# Mutations in a minibinder for a Clostridium botulinum enzyme

The target was 2-C-methyl-D-erythritol 2,4-cyclodiphosphate synthase from Clostridium botulinum, an enzyme of isoprenoid precursor synthesis.

Target sequence: MRIGLGYDVHKLVENRPLIIGGVTIPHDKGLLGHSDADVLVHAIMDALLGAAALGDIGKHFPDSDKNFKNISSLLLLSKVKDLINKEGYKIVNIDCTIIAQKPKMLYHIDAMKKNICKCLKLDNNMLNIKATTEEGLGFTGKEEGISANAICLLD

Starting binder, 88 residues: NKKILRELLEIQEDYLDNKLSDEESLKMYEGYYKYLKENPDKYSKDALRAAKIGNIHFKYPVTEGRATDEEQRSAVGAMVAYIKELLQ

The site lay mostly in the target's loops, where Pro17, Ile19, Thr24 and Pro26 offered packing surfaces and Glu14 and Asp28 supplied negative charge. The binder met it with helices 3 and 4 and the loop between them. All structures and binding effects described here were inferred by computation, not observed.

Each candidate was compared with the parent sequence, the best design up to that point, and its mutations were carried forward only where stated. Mutated residues always belong to the binder.

1. The first candidate had threonine in place of Tyr60, a helix 3 residue resting on target Pro17. This was predicted to be damaging. Threonine still reached the proline, but the binder shifted, its Lys52 and Glu64 forming salt bridges with target Asp28 and Arg16, respectively. The larger ring may have helped seat the helix.

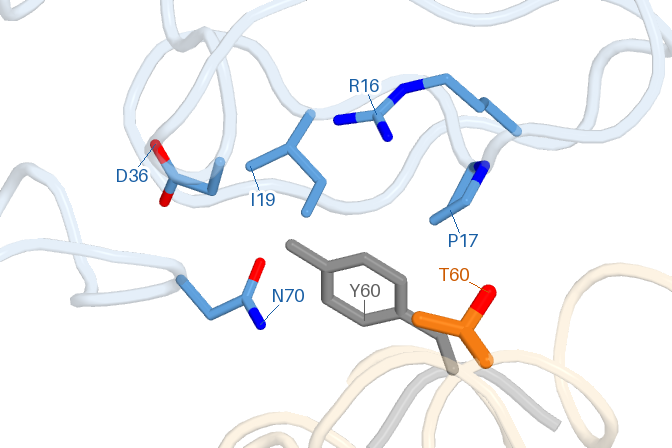
Threonine in place of Tyr60 near target Arg16, Pro17 and Ile19, with the old side chain gray, the new one orange and target residues blue. These views use one predicted model apiece and draw its polar contacts as dashes; only those that persist from model to model count as bonds in the text.

2. Next came phenylalanine in place of His57, which touched target Thr24 from helix 3, and asparagine in place of Ala78, which touched target Pro26 from helix 4. The pair was predicted to be advantageous and entered the parent sequence. Phenylalanine spanned target Thr24, Ile25 and Pro26, while asparagine added a hydrogen bond to the Thr24 backbone. Binder Tyr60 gained hydrogen bonds to target Arg16 and Asn70. Either mutation could have supplied the benefit.

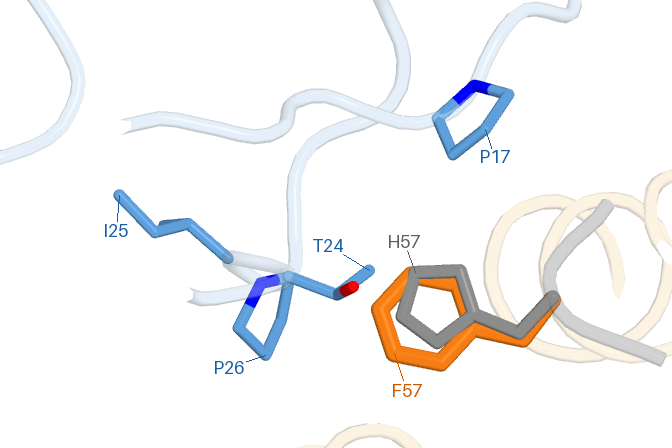
Phenylalanine in place of His57, beside target Thr24, Ile25 and Pro26.

3. Lysine in place of Glu30 accompanied lysine in place of Arg49 and leucine in place of Met79. The glutamate, in helix 2, had no steady contact; the arginine, in helix 3, hydrogen-bonded to target His27 and paired with Asp28; the methionine, in helix 4, grazed target Pro26. The set was predicted to be tolerated, without gain. Lys49 only brushed target Asp28 and binder Tyr60 lost its hydrogen bonds, perhaps offset by a salt bridge from binder Arg66 to target Asp36.

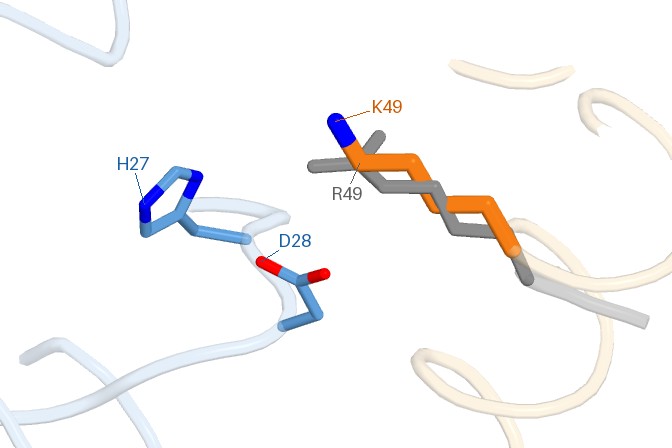
Lysine in place of Arg49, with target His27 and Asp28.

4. This candidate carried phenylalanine in place of Ile53, histidine in place of Ile56 and glycine in place of Ala67, a loop residue without steady contact. From helix 3, Ile53 had covered target Pro26 through Asp28, and Ile56 target Asn15 through Pro17 plus Asp28. The predicted effect was severely damaging. No reliable binding arrangement emerged, possibly because rings fitted poorly where the isoleucines had packed.

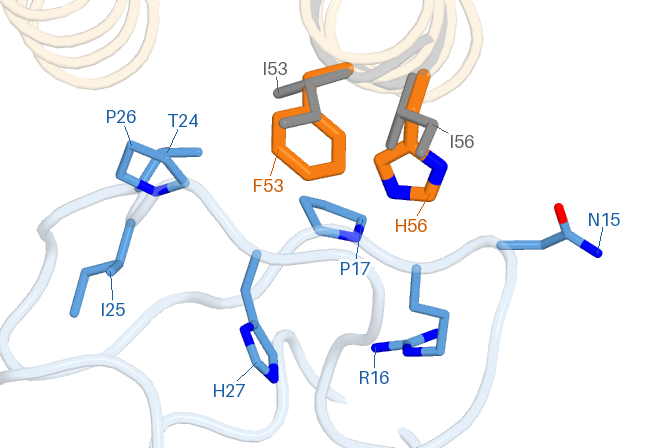
Phenylalanine in place of Ile53 and histidine in place of Ile56 near target Pro17 and Pro26, with the parent overlaid on the new pose.

5. Three positions lacking steady contacts changed: lysine in place of Glu30, lysine in place of loop residue Pro40, and asparagine in place of Lys59 in helix 3. They were predicted to be tolerated. Binder Val62 and Thr63 gained packing while Tyr60 lost some, which may have balanced out.

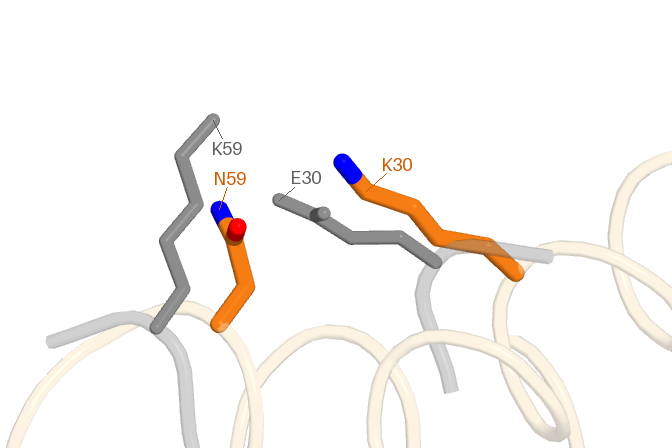
Lysine in place of Glu30 and asparagine in place of Lys59, with no target residue close enough to draw.

6. Leucine went in place of Phe57, which had lain across target Thr24, Ile25 and Pro26. Predicted to be slightly advantageous, it joined the parent sequence. Leucine made no lasting contact, binder Met79 settled against target Pro26, and binder Tyr60 lost its hydrogen bonds. These contacts did not clearly explain the gain.

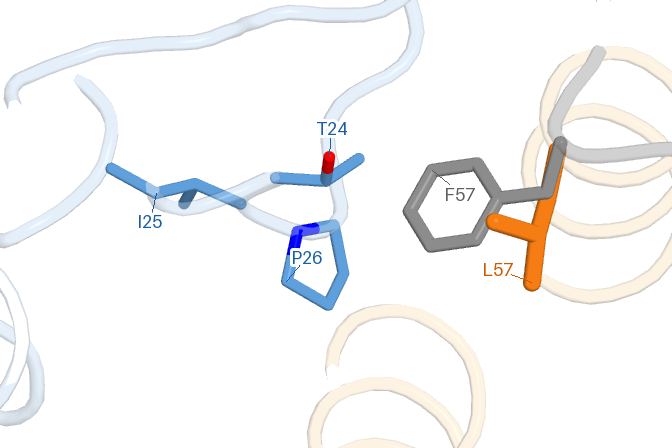
Leucine in place of Phe57, near target Thr24, Ile25 and Pro26.

7. Helix 4 received histidine in place of Glu71, which skimmed target Ser72, and phenylalanine in place of Met79, which leaned on target Pro26. The combination was predicted to be damaging. Histidine hydrogen-bonded to target Thr24, but phenylalanine hardly reached Pro26. That loss may have outweighed both the bond and new packing by binder Tyr60 and Val62.

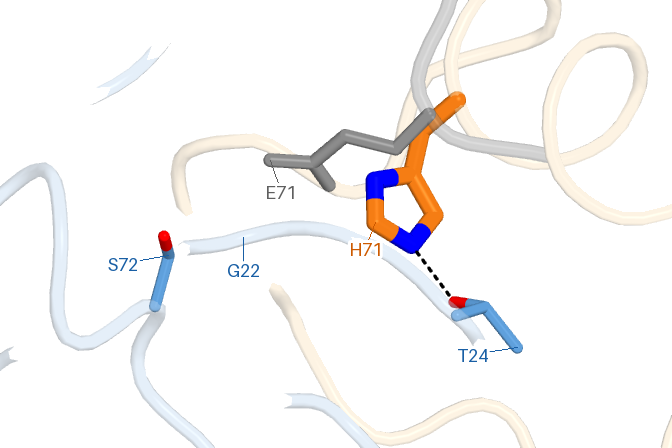
Histidine in place of Glu71, with target Gly22, Thr24 and Ser72.

8. Lysine in place of Glu30 and lysine in place of Arg49 returned, alongside phenylalanine in place of Leu57. Only the arginine had steadily engaged the target, at His27 and Asp28. Together they were predicted to be damaging. Phenylalanine regained its earlier contacts, but Lys49 merely grazed target Asp28 and binder Met79 lost its packing against target Pro26; either loss might have mattered.

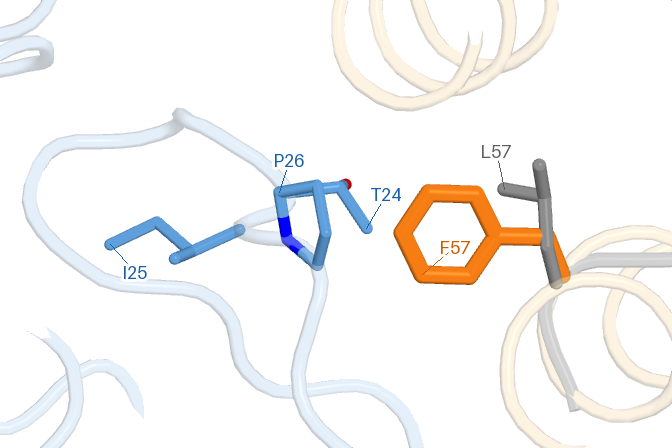
Phenylalanine in place of Leu57, beside target Thr24, Ile25 and Pro26.

9. The mutations were tyrosine in place of Lys52, glutamine in place of Glu71 and histidine in place of Ala75. The lysine, in helix 3, had paired with target Glu14 and touched Asp28; in helix 4, the glutamate skimmed target Ser72 and the alanine met Thr24. This was predicted to be highly damaging, leaving the binder's placement uncertain. A lost salt bridge or crowding at target Thr24 were plausible causes.

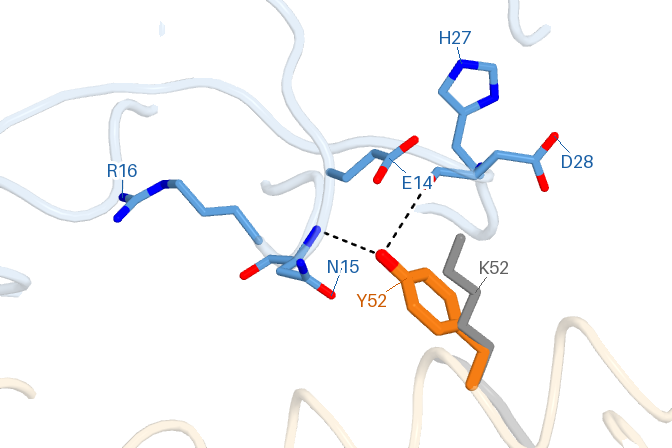
Tyrosine in place of Lys52 near target Glu14 and Asp28, with the parent overlaid on the new pose.

10. Phenylalanine in place of Leu57 came with lysine in place of Pro61 and leucine in place of Met79. Only the methionine had a steady partner, target Pro26. The trio was predicted to be advantageous and was carried forward. Phenylalanine covered target Thr24 and Pro26, binder Tyr60 reached target Ile19, and binder Arg66 hydrogen-bonded to target Asn70, though near the like-charged Arg16. Lys61 made no steady contact, but removing a proline may have stabilized helix 3.

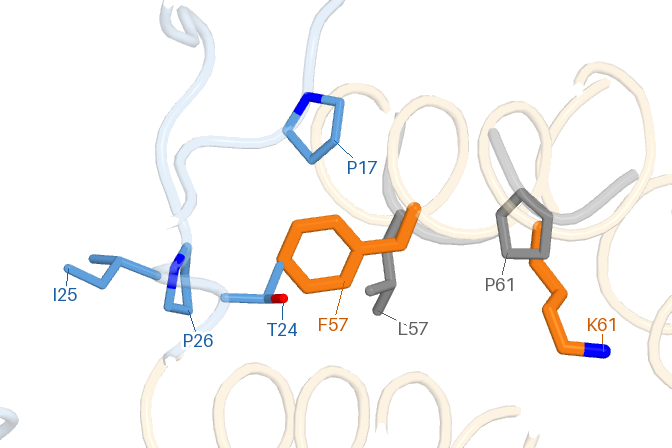
Phenylalanine in place of Leu57 and lysine in place of Pro61, with target Pro17, Thr24 and Pro26.

11. This candidate combined lysine in place of Arg49, tryptophan in place of Ile53 and leucine in place of Tyr82. The first two had engaged target His27 and Asp28, and the isoleucine shared target Pro26 with the helix 4 tyrosine. The result was predicted to be severely damaging. No dependable complex was modelled; tryptophan may have been too bulky, although losing tyrosine could also have contributed.

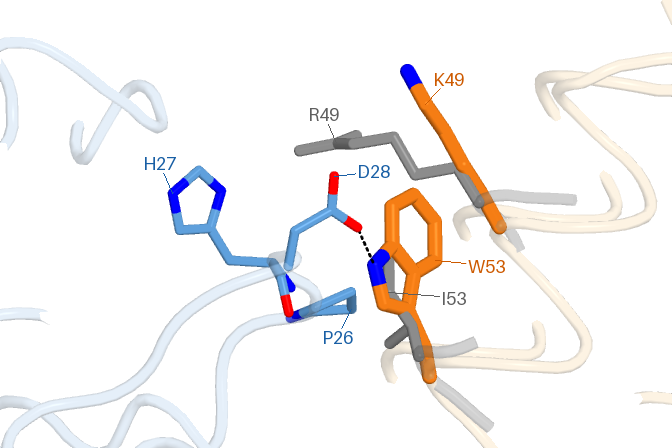
Tryptophan in place of Ile53 and lysine in place of Arg49, near target Pro26, His27 and Asp28.

12. Serine in place of Lys52, histidine in place of Arg66 and phenylalanine in place of Asn78 altered the respective partners of target Glu14, Asn70 and the Thr24 backbone. These mutations were predicted to be strongly damaging. The binder could not be placed reliably, perhaps because several polar anchors changed at once.

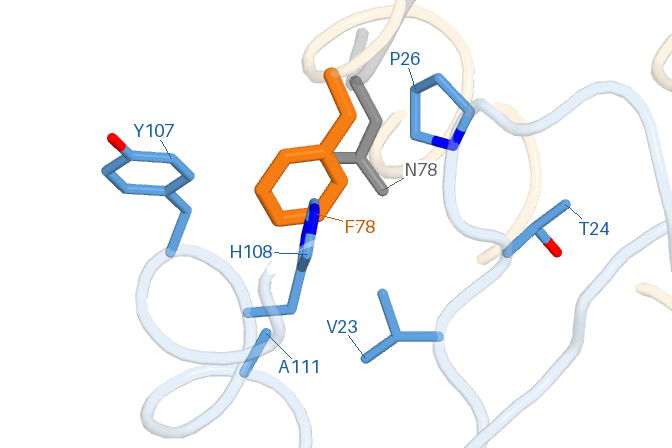
Phenylalanine in place of Asn78, with target Thr24, Pro26 and His108.

13. Glycine in place of Gln12, in helix 1, joined lysine in place of Glu30 and lysine in place of Arg49. Again, only the arginine had held the target, at His27 and Asp28. The candidate was predicted to be slightly advantageous and became the parent sequence. Lys49 lay against target Asp28 without arginine's polar bonds, leaving the improvement unexplained.

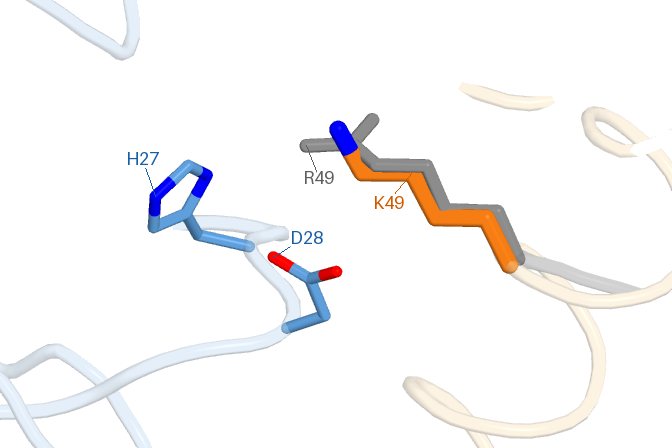
Lysine in place of Arg49, beside target His27 and Asp28.

14. Valine was tried in place of Thr63, a helix 3 residue with no steady contact. The swap was predicted to be tolerated. Binder Glu85 gained packing against target Tyr107, but the similarly sized valine stayed unengaged, probably explaining the neutral result.

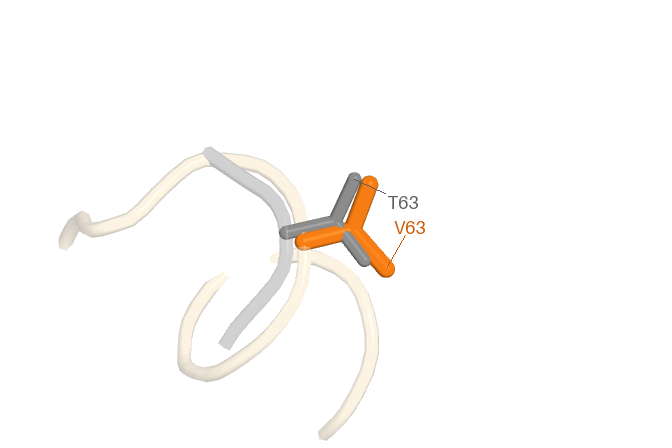
Valine in place of Thr63, with no target residue near enough to show.

15. Arginine in place of Lys52, leucine in place of Ile56 and glutamine in place of Ala75 changed residues whose target contacts included Glu14, Pro17 and Thr24, respectively. The set was predicted to be highly damaging, and no trustworthy arrangement resulted. Even conservative swaps may have spoiled the fit, or glutamine may have needed too much room.

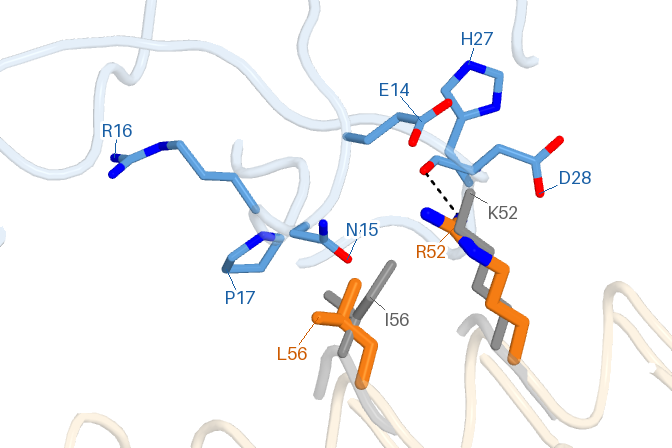
Leucine in place of Ile56 and arginine in place of Lys52, near target Glu14, Pro17 and Asp28.

16. Leucine in place of Arg66 accompanied leucine in place of Ala75 and glutamate in place of Asn78. The arginine had contacted target Asn70, the alanine Thr24, and the asparagine Thr24, Pro26 and His108. In prediction this was severely damaging, with no well-defined complex. Crowding was one possible cause; another was glutamate's inability to donate asparagine's hydrogen bond.

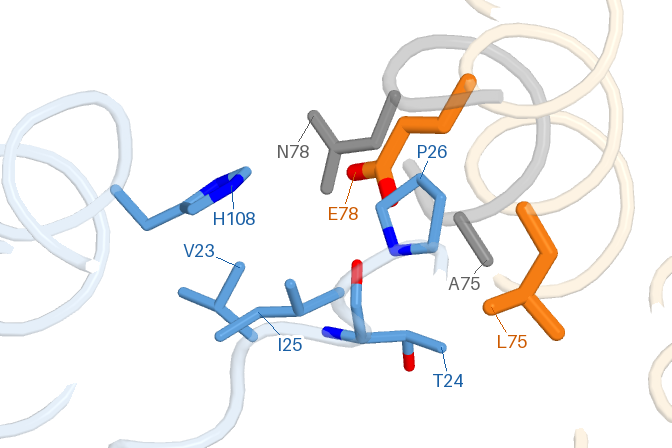
Glutamate in place of Asn78 and leucine in place of Ala75, with target Thr24, Pro26 and His108.

17. Asparagine in place of Phe57, which covered target Thr24 and Pro26, came with glutamine in place of Glu10 (helix 1) and glutamate in place of Ala81 (helix 4), both without steady contacts. The changes were predicted to be tolerated. Asparagine only brushed target Pro17 and Thr24, suggesting that the ring was dispensable.

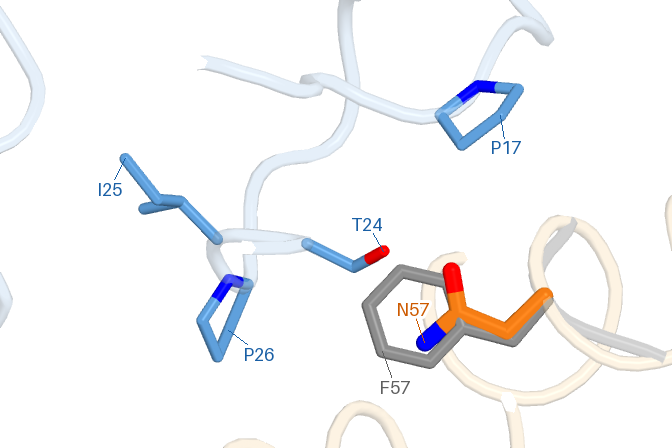
Asparagine in place of Phe57, near target Pro17, Thr24 and Pro26.

18. Histidine in place of Phe57, serine in place of Asn78 and methionine in place of Tyr82 changed three neighbors of target Pro26. They were predicted to be strongly damaging. All still touched that proline, but serine lacked asparagine's bond to the target Thr24 backbone and its His108 contact, and binder Lys49 lost its packing against target Asp28. The missing hydrogen bond was a plausible cause, though never isolated.

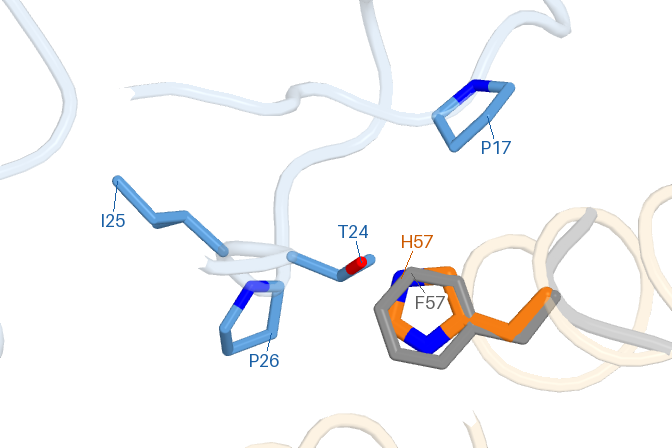
Histidine in place of Phe57, beside target Thr24 and Pro26.

Candidate 13 was the best overall, predicted to be far better than the start, with a confidently modelled interface. It carried the new residues Gly12, Lys30, Lys49, Phe57, Lys61, Asn78 and Leu79.

Final sequence: NKKILRELLEIGEDYLDNKLSDEESLKMYKGYYKYLKENPDKYSKDALKAAKIGNIFFKYKVTEGRATDEEQRSAVGNLVAYIKELLQ

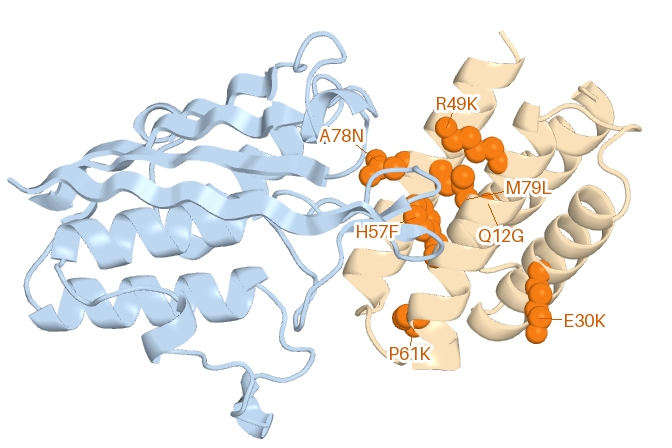
The final complex, with the target pale blue, the binder pale orange and side chains differing from the start as orange spheres.

The predictions favored a binder whose helix 3 offered positive Lys52 to target Glu14, branched aliphatic Ile53 and Ile56 to the target loops around Pro26 and Pro17, and aromatic Tyr60 to target Pro17 and Ile19. On helix 4, they favored small Ala75 against target Thr24, Asn78 bonded to that threonine's backbone, and Tyr82 against target Pro26. Between the helices, binder Arg66 reached target Asn70. Binder positions 49 and 57 were more permissive, depending on the accompanying mutations.

The predictions argued against rings at binder positions 53 and 56, bulk at 75, and giving up Lys52, Tyr60, Asn78 or Tyr82. Of these warnings, only the one for Tyr60 rested on a single mutation; the others were inferred from combinations.